Tuning a nanobody against an Arthrobacter HPt domain

The surface this nanobody covers is mostly helical, mixing nonpolar side chains with polar and charged ones, and runs out to the target's C-terminal end. The target is an HPt domain-containing protein from Arthrobacter sp. MYb227.

Target sequence: MGYLIMSFSPENVSMAMSTGALDSMVCPGTLDKLAEDLGDEYTSRFVMQFCAMLPTRLSRLEEAMRGINSVAGQDAALSLKSGAFMAGATALAELAEALFRAFRDGLFDHLSELINRAREIGLRSIQILSNRFNE

Starting nanobody: QVQLQESGGGLVQPGGSLRLSCAASGFISGYFMMRWYRQAPGEEREFVAFILNSIDFTNYADSVKGRFTISRDNGKNTLYLQMNSLKPEDTAVYFCVAVKTRRNKSWGQGTQVTVSS

Here is the predicted structure of the unmutated complex.
């Protein structure tokens, strides 16, 4: 019994997502820094690839949940977190961390709601990231 | 650089429908998104809708939501704007735009849409 069992209750995840994280879904400075460092074309391709991969990553999470596959779910969640973090999609990255921990800790009863929220936040994040190209 | 040709504009009565087309020279798969803009005389250009090329994700200006639909064919060579329930305030030149980056956009020449009784 070396450590506390970290649990993600629906109330804790819901409260975190409803307070401030949704108001700051995307850090706009992240892509600005990427464009400054690596150029506009690299940044555009990176955002394109992130957007294209999001449905696949969400599908992998759903498949892992349905299959009660902790390892596959952890992998899919870490992949989602890494991409979201690099794109500046900070709310999605935080939710992907929660998904990782839920798969790791075997909290399969909460995964359906977390994945649905990741889909919603992911789509809103794509909208915000895409709006960067409106100007 | 892709070249864009809009078509399908014209004169229509309020409540009518039009379908705009934008033909692209070559494949647009390397472009981030396709967009429709419009510009009425004496006004600034107004965003209408966009569609991402990498996934089927669309977005609309509030003024056209529920009335206009952006789409593309599976070959991604032609962009469409289906415009229903047209109003006089929809009167404008409509432009098709291919966006590669924030600073790299290719514009069509525009097609006139006139909604008048």
């Amino acid at each position: 019994m070396g450590y506390l069992i970290m649990s993600f209750s629906p109330e804790n995840v819901s409260m975190a997502m409803s307070t401030g994280a949704l108001d700051s879904m995307v850090c706009p400075g992240t892509l600005d820094k990427l464009a400054e460092d690596l150029g506009d074309e690299y940044t555009s391709r990176f955002v394109m690839q992130f957007c294209a991969m999001l449905p696949t990553r969400l599908s992998r999470l759903e498949e892992a949940m349905r299959g009660i596959n902790s390892v596959a779910g952890q992998d899919a969640a870490l992949s989602l977190k890494s991409g979201a973090f690099m794109a500046g999609a900070t709310a999605l990255a935080e939710l992907a961390e929660a998904l990782f921990r839920a798969f790791r800790d075997g909290l399969f009863d909460h995964l359906s709601e977390l994945i649905n929220r990741a889909r919603e936040i992911g789509l809103r994040s794509i909208q915000i990231l895409s709006n960067r190209f409106n100007e | 650089q892709v070249q864009l040709q809009e078509s399908g504009g014209g004169l229509v009565q309020p409540g009518g429908s039009l379908r705009l087309s934008c033909a692209a020279s070559g494949f647009i798969s390397g472009y981030f998104m396709m967009r429709w803009y419009r510009q009425a005389p004496g006004e600034e250009r107004e965003f209408v809708a966009f569609i991402l090329n990498s996934i089927d994700f669309t977005n609309y200006a509030d003024s056209v939501k529920g009335r206009f639909t952006i789409s593309r064919d599976n070959g991604k060579n032609t962009l469409y704007l289906q415009m229903n329930s047209l109003k006089p305030e929809d009167t404008a030149v409509y432009f098709c735009v291919a966006v590669k980056t924030r600073r790299n956009k290719s514009w069509g020449q525009g097609t006139q849409v006139t909604v008048s009784s």

Every structure and every effect on binding described here is computed, not measured. Numbering runs sequentially along each chain, without an antibody scheme. Substitutions are always in the binder, and each trial is compared with the baseline, the best design up to that point.

Problem: What does T101S do in CDR3?

Solution: Predicted binding is about the same, and the baseline stays. The binder's Thr101 rests against the target's Asp40 and Glu41. Serine keeps the hydroxyl and drops a methyl group, but the variant's pose is too uncertain to show whether those contacts survive.

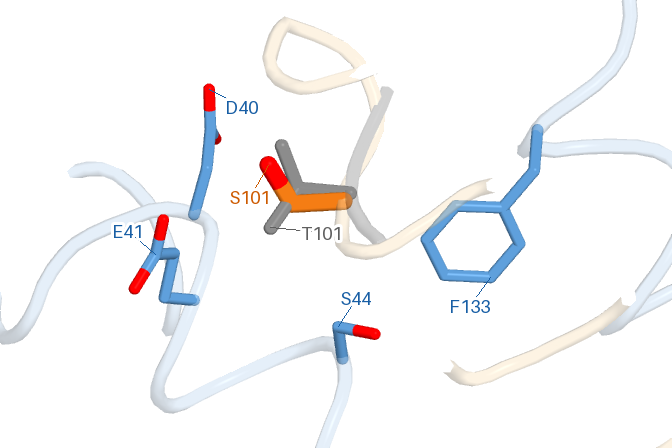
T101S near the target's Asp40, Glu41, Ser44 and Phe133, with the old side chain gray, the new one orange and target residues blue. Throughout, dashed lines are the polar contacts of just the one model drawn; the description keeps to bonds found in a majority of the models.

Problem: How does L52S fare in CDR2?

Solution: It ranks worse and is dropped. The binder's Leu52 lies against the target's Cys51. No reliable pose emerges for serine, but a short, polar side chain plausibly covers this nonpolar spot less well.

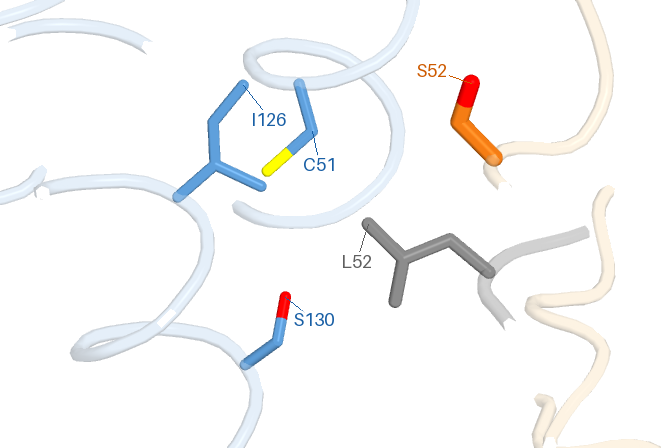
L52S with the target's Cys51, Ile126 and Ser130.

Problem: What follows from K100T in CDR3?

Solution: Predicted affinity is lower, so lysine stays. The binder's Lys100 hydrogen-bonds to the target's Ser44 through its backbone, which threonine could also do. With the variant's placement uncertain, the contacts leave the loss unexplained.

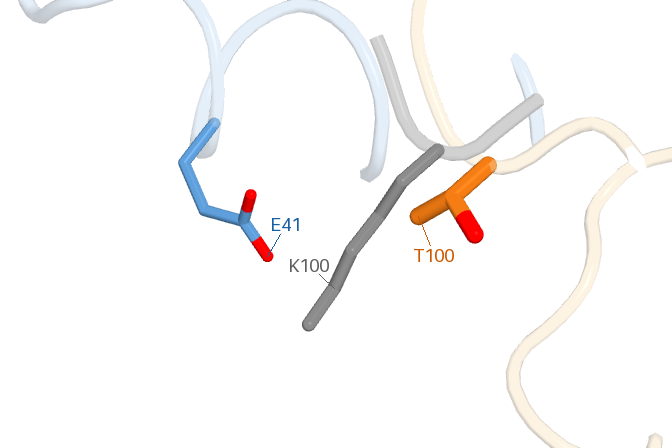
K100T with the target's Glu41.

Problem: What happens with S29F in CDR1?

Solution: The modelled interaction gets weaker, and serine is retained. The binder's Ser29 only grazes the target's Met48. A bulky ring may be hard to accommodate here, though there is no dependable pose to check.

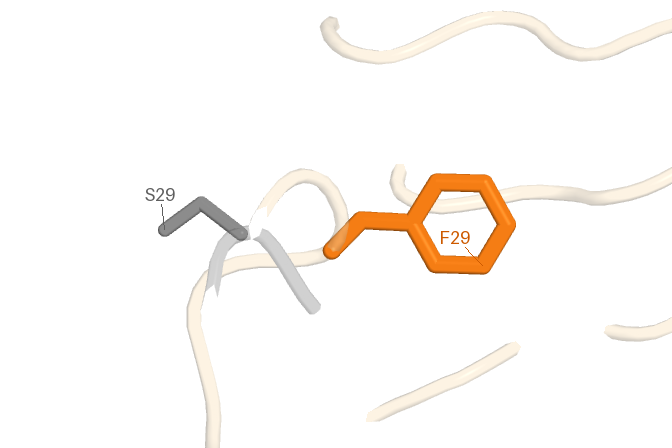
S29F laid onto the baseline's pose, with no target residue close enough to draw.

Problem: How does F50E/L52S/N59D affect CDR2?

Solution: The combination ranks worse and is set aside. In the baseline, the binder's Phe50 meets the target's Ser130, Leu52 meets Cys51, and Asn59 hydrogen-bonds to Gln127. The variant has no trustworthy pose. L52S is already unfavorable alone, so the result says little about either new acid.

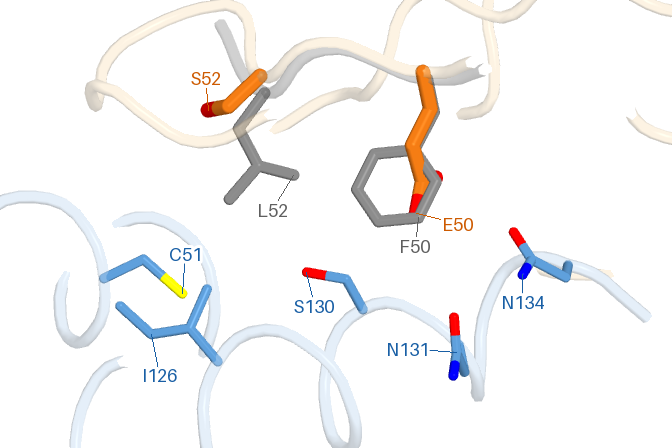
L52S and F50E laid onto the baseline's pose, with the target's Cys51, Ile126, Ser130, Asn131 and Asn134.

Problem: What comes of N53L in CDR2?

Solution: Predicted binding is weaker, leaving the starting design as the baseline. The binder's Asn53 has no consistent target contact, and the variant cannot be placed with confidence. An effect on loop shape is possible, but contacts offer no explanation.

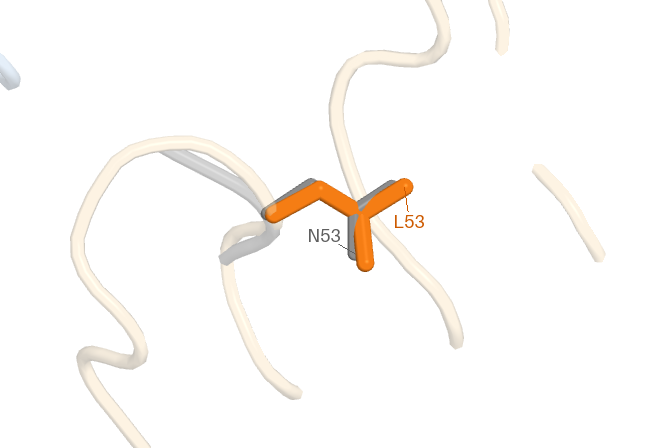
N53L, with no target residue close enough to draw.

Problem: What does R35I do in CDR1?

Solution: Predicted affinity is much higher, and this becomes the baseline. The binder's Arg35 hydrogen-bonds to the target's Asn134 and to the backbone of Phe133 and Asn134, whereas isoleucine simply packs against Asn134. The binder's Met33 shifts from the target's Ser130 to Phe133 and Asn134, and framework Phe47 also reaches Asn134, while Arg102 loses its bond to the backbone of the target's Arg132. A compact nonpolar side chain seems to let the target's end settle in, outweighing the lost hydrogen bonds.

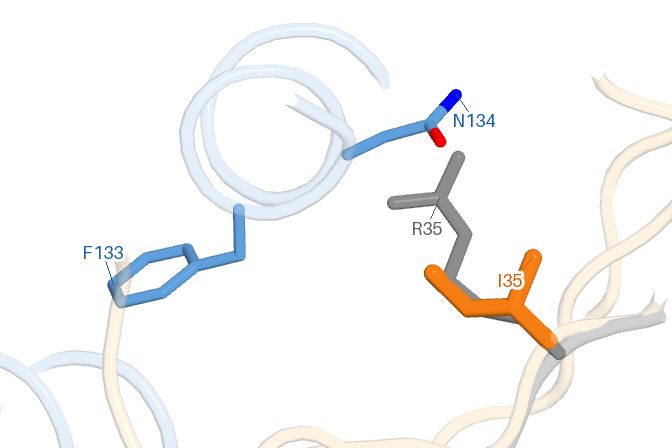
R35I with the target's Phe133 and Asn134.

Problem: How does F32M fare in CDR1?

Solution: The modelled interface improves, so methionine is carried forward. Like phenylalanine, the binder's Met32 packs against the target's Val47, Met48 and Phe133, although it gives up Ser130, and neighboring Met33 loses touch with the target's Asn134. A flexible chain may fit this hydrophobic patch more easily than a rigid ring.

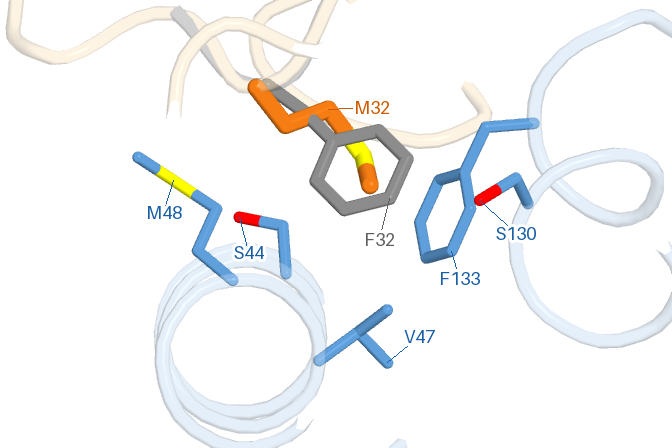
F32M with the target's Ser44, Val47, Met48, Ser130 and Phe133.

Problem: What follows from S54V/F57Y/T101S, spanning CDR2 and CDR3?

Solution: The modelled interaction gets weaker, and none is kept. The binder's Val54 touches the target's Met48 and Ala52 but lacks serine's hydrogen bond to the Met48 backbone. Tyr57 and Ser101 keep their predecessors' partners. Elsewhere, the binder's Asn104 gains a bond to the target's Glu41, while Asn59 loses its bond to Gln127 and Ile55 leaves Ala52. Since T101S alone changes little in an earlier baseline, suspicion falls on the CDR2 pair.

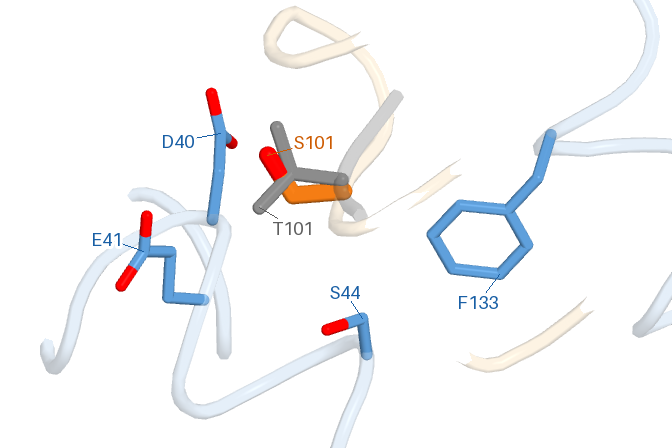
T101S with the target's Asp40, Glu41, Ser44 and Phe133.

Problem: What happens with M33Q/F57V/N59D, spanning CDR1 and CDR2?

Solution: Predicted binding is stronger, and all three enter the baseline. At binder position 33, packing against the target's Phe133 gives way to glutamine's hydrogen bonds with Asn134 and the Ser130 backbone. The smaller Val57 still covers the target's Leu123 and Ile126 but releases Gln127, which the binder's Phe50 now touches. Asp59 exchanges asparagine's hydrogen bond to the target's Gln127 for a salt bridge with Arg124. Better polar pairing is a plausible cause, though this trial cannot divide the credit.

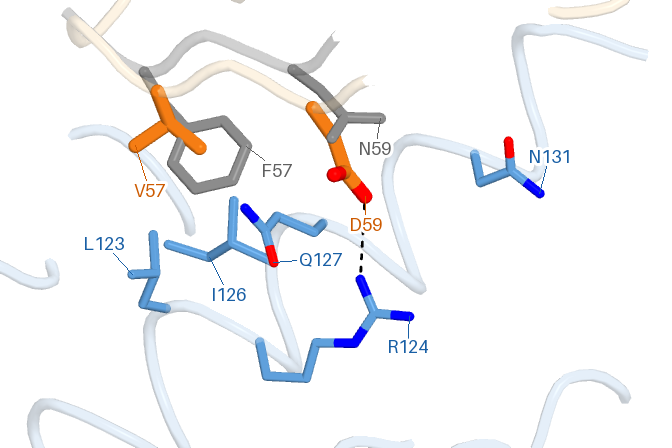
F57V and N59D with the target's Leu123, Arg124, Ile126, Gln127 and Asn131.

Problem: What comes of G30N in CDR1?

Solution: It ranks about level, and glycine stays. Either residue merely brushes the target's Met48, so the added amide finds little to do. The binder's Ile55 picks up the target's Pro55 without evident benefit.

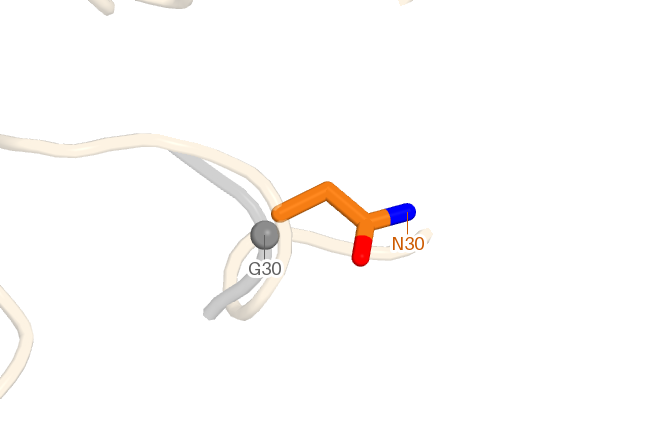
G30N, with no target residue close enough to draw.

Problem: What does M32F do in CDR1?

Solution: Predicted affinity is much lower, so methionine remains. The binder's Met32 now fits among the target's Ser44, Val47, Met48 and Phe133, and restoring the ring yields no reliable pose. This agrees with the earlier preference for methionine, and the larger gap suggests that the changes at 33, 57 and 59 leave less tolerance for a ring.

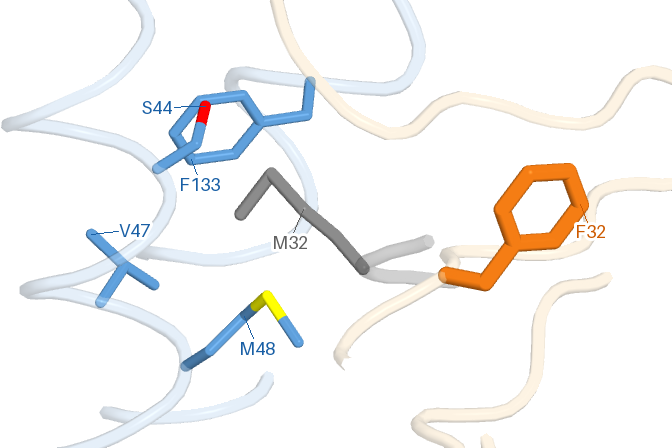
M32F laid onto the baseline's pose, with the target's Ser44, Val47, Met48 and Phe133.

Problem: How does I35L fare in CDR1?

Solution: Predicted binding is essentially unchanged, and isoleucine is retained. Both isomers pack against the target's Asn134, which the binder's Lys105 also touches in the variant. Size and nonpolar character appear to matter more here than branching.

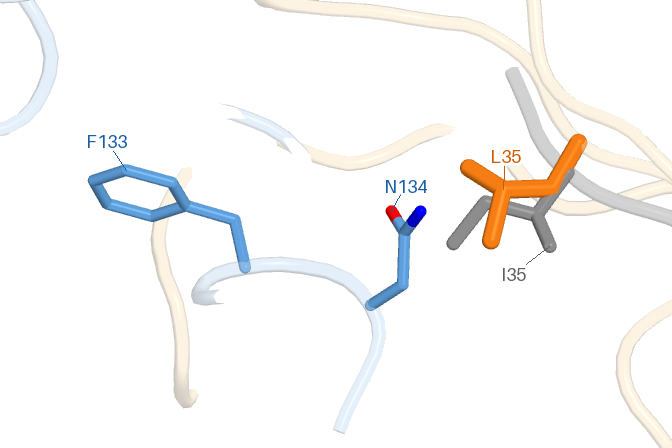
I35L with the target's Phe133 and Asn134.

Problem: What follows from L52G in CDR2?

Solution: The modelled interface deteriorates sharply, and the substitution is discarded. Glycine removes the binder side chain that covers the target's Cys51 and may loosen the loop. The pose is uncertain, but together with serine's result this suggests a need for nonpolar bulk.

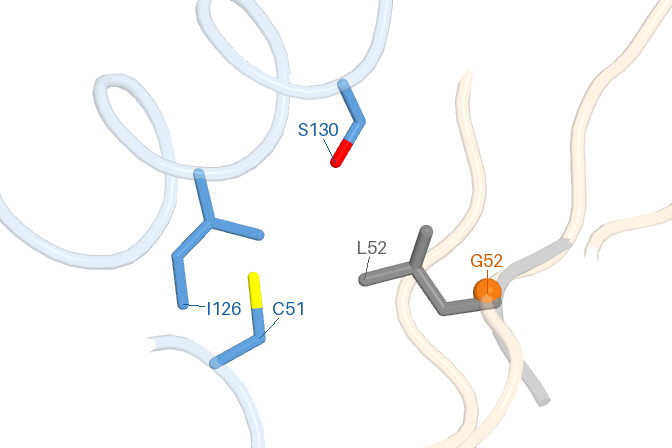
L52G laid onto the baseline's pose, with the target's Cys51, Ile126 and Ser130.

Problem: What happens with I35S/F50M/V57I, spanning CDR1 and CDR2?

Solution: This variant ranks far worse and is not kept. The binder's Ser35 hydrogen-bonds to the target's Asn134 instead of packing against it. Met50 keeps the target's Ser130 but loses phenylalanine's reach to Gln127 and Asn134, while Ile57 matches valine's contacts. The binder's Gln33 also loses its bond to the target's Ser130 backbone, although Asp59 gains one to Asn131. Thinner packing around Asn134 may be responsible, but no substitution is isolated.

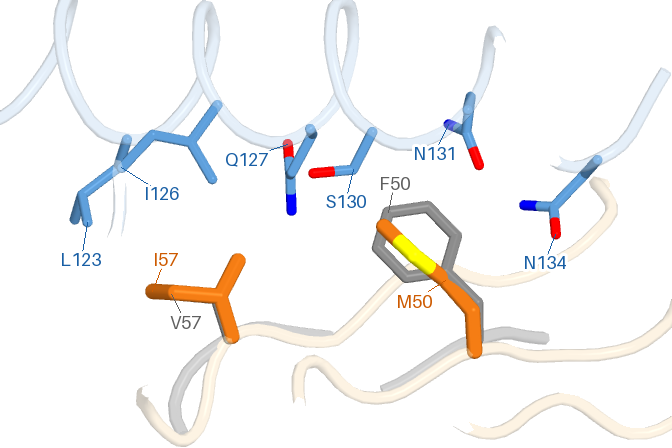
F50M and V57I with the target's Leu123, Ile126, Gln127, Ser130, Asn131 and Asn134.

Problem: What comes of F50I/L52K/T101I, spanning CDR2 and CDR3?

Solution: The modelled interaction gets much weaker, and the baseline stands. The binder loses the ring that spans the target's Gln127, Ser130 and Asn134, puts a charge where leucine meets Cys51, and removes a hydroxyl beside Asp40 and Glu41. Any of these could hurt, and no dependable pose is available to distinguish them.

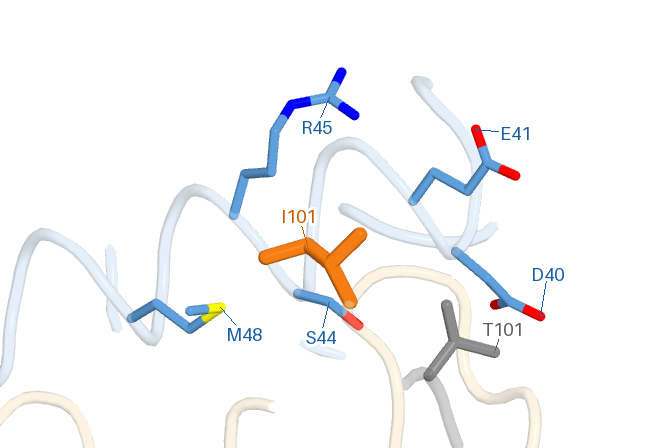
T101I laid onto the baseline's pose, with the target's Asp40, Glu41, Ser44, Arg45 and Met48.

Problem: How does S54F/I55F/D59R affect CDR2?

Solution: Predicted binding is far weaker, so all three are dropped. The binder's Ser54 and Ile55 sit against the target's Ala52, with Ile55 also on Cys51, where two rings might crowd the helix. Arg59 replaces the acidic partner of the target's Arg124 with a like charge. Both explanations are tentative because the variant's placement is unresolved.

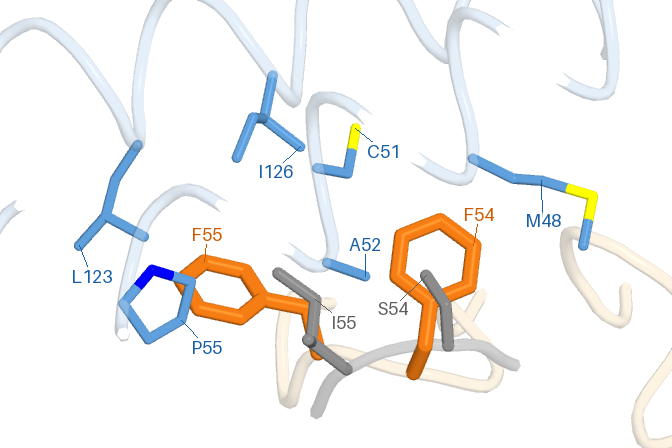
I55F and S54F with the target's Met48, Cys51, Ala52, Pro55, Leu123 and Ile126.

Problem: What does D59H do in CDR2?

Solution: Predicted affinity is much lower, and aspartate stays. The binder's His59 still touches the target's Gln127, but the salt bridge to Arg124 disappears, and a new contact from the binder's Lys105 to the target's Asn134 does not compensate. This single substitution points to the negative charge as important.

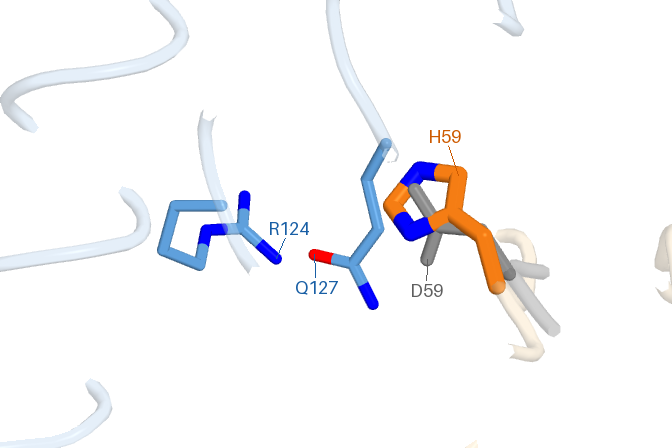
D59H with the target's Arg124 and Gln127.

The best design overall carries F32M/M33Q/R35I/F57V/N59D. It ranks far better than the start, and its interface is predicted with confidence.

Final nanobody: QVQLQESGGGLVQPGGSLRLSCAASGFISGYMQMIWYRQAPGEEREFVAFILNSIDVTDYADSVKGRFTISRDNGKNTLYLQMNSLKPEDTAVYFCVAVKTRRNKSWGQGTQVTVSS

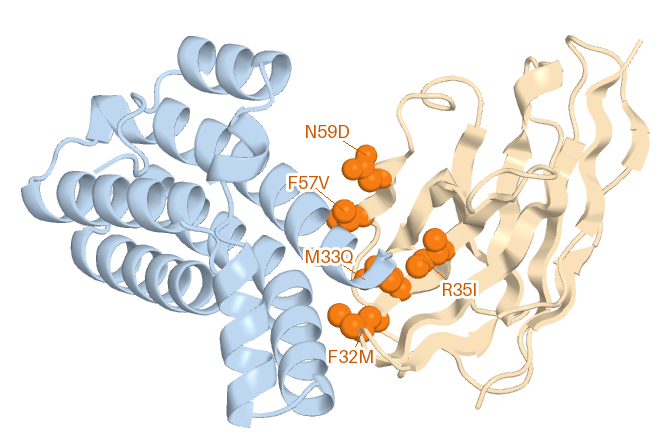
The final complex, with the target pale blue, the binder pale orange and side chains that differ from the start as orange spheres.

Against this target, the predictions favor flexible methionine at binder position 32 for the target's Val47, Met48 and Phe133, isoleucine or leucine at 35 against Asn134, leucine at 52 over Cys51, and aspartate at 59 opposite Arg124. Glutamine at 33, bonding to the target's Ser130 and Asn134, and valine at 57, on Leu123 and Ile126, are supported only as part of a combination. The binder's Phe50 looks worth keeping, though it is never changed alone. In CDR3, the untested Arg102 forms salt bridges with the target's Asp32 and Glu135, as Arg103 does with Asp40.

In the binder, the predictions argue against phenylalanine at 29 or 32, arginine at 35, serine or glycine at 52, leucine at 53, threonine at 100, and giving up the acid at 59. Overall, they favor well-fitted nonpolar side chains, with charges placed where the target offers an opposite one.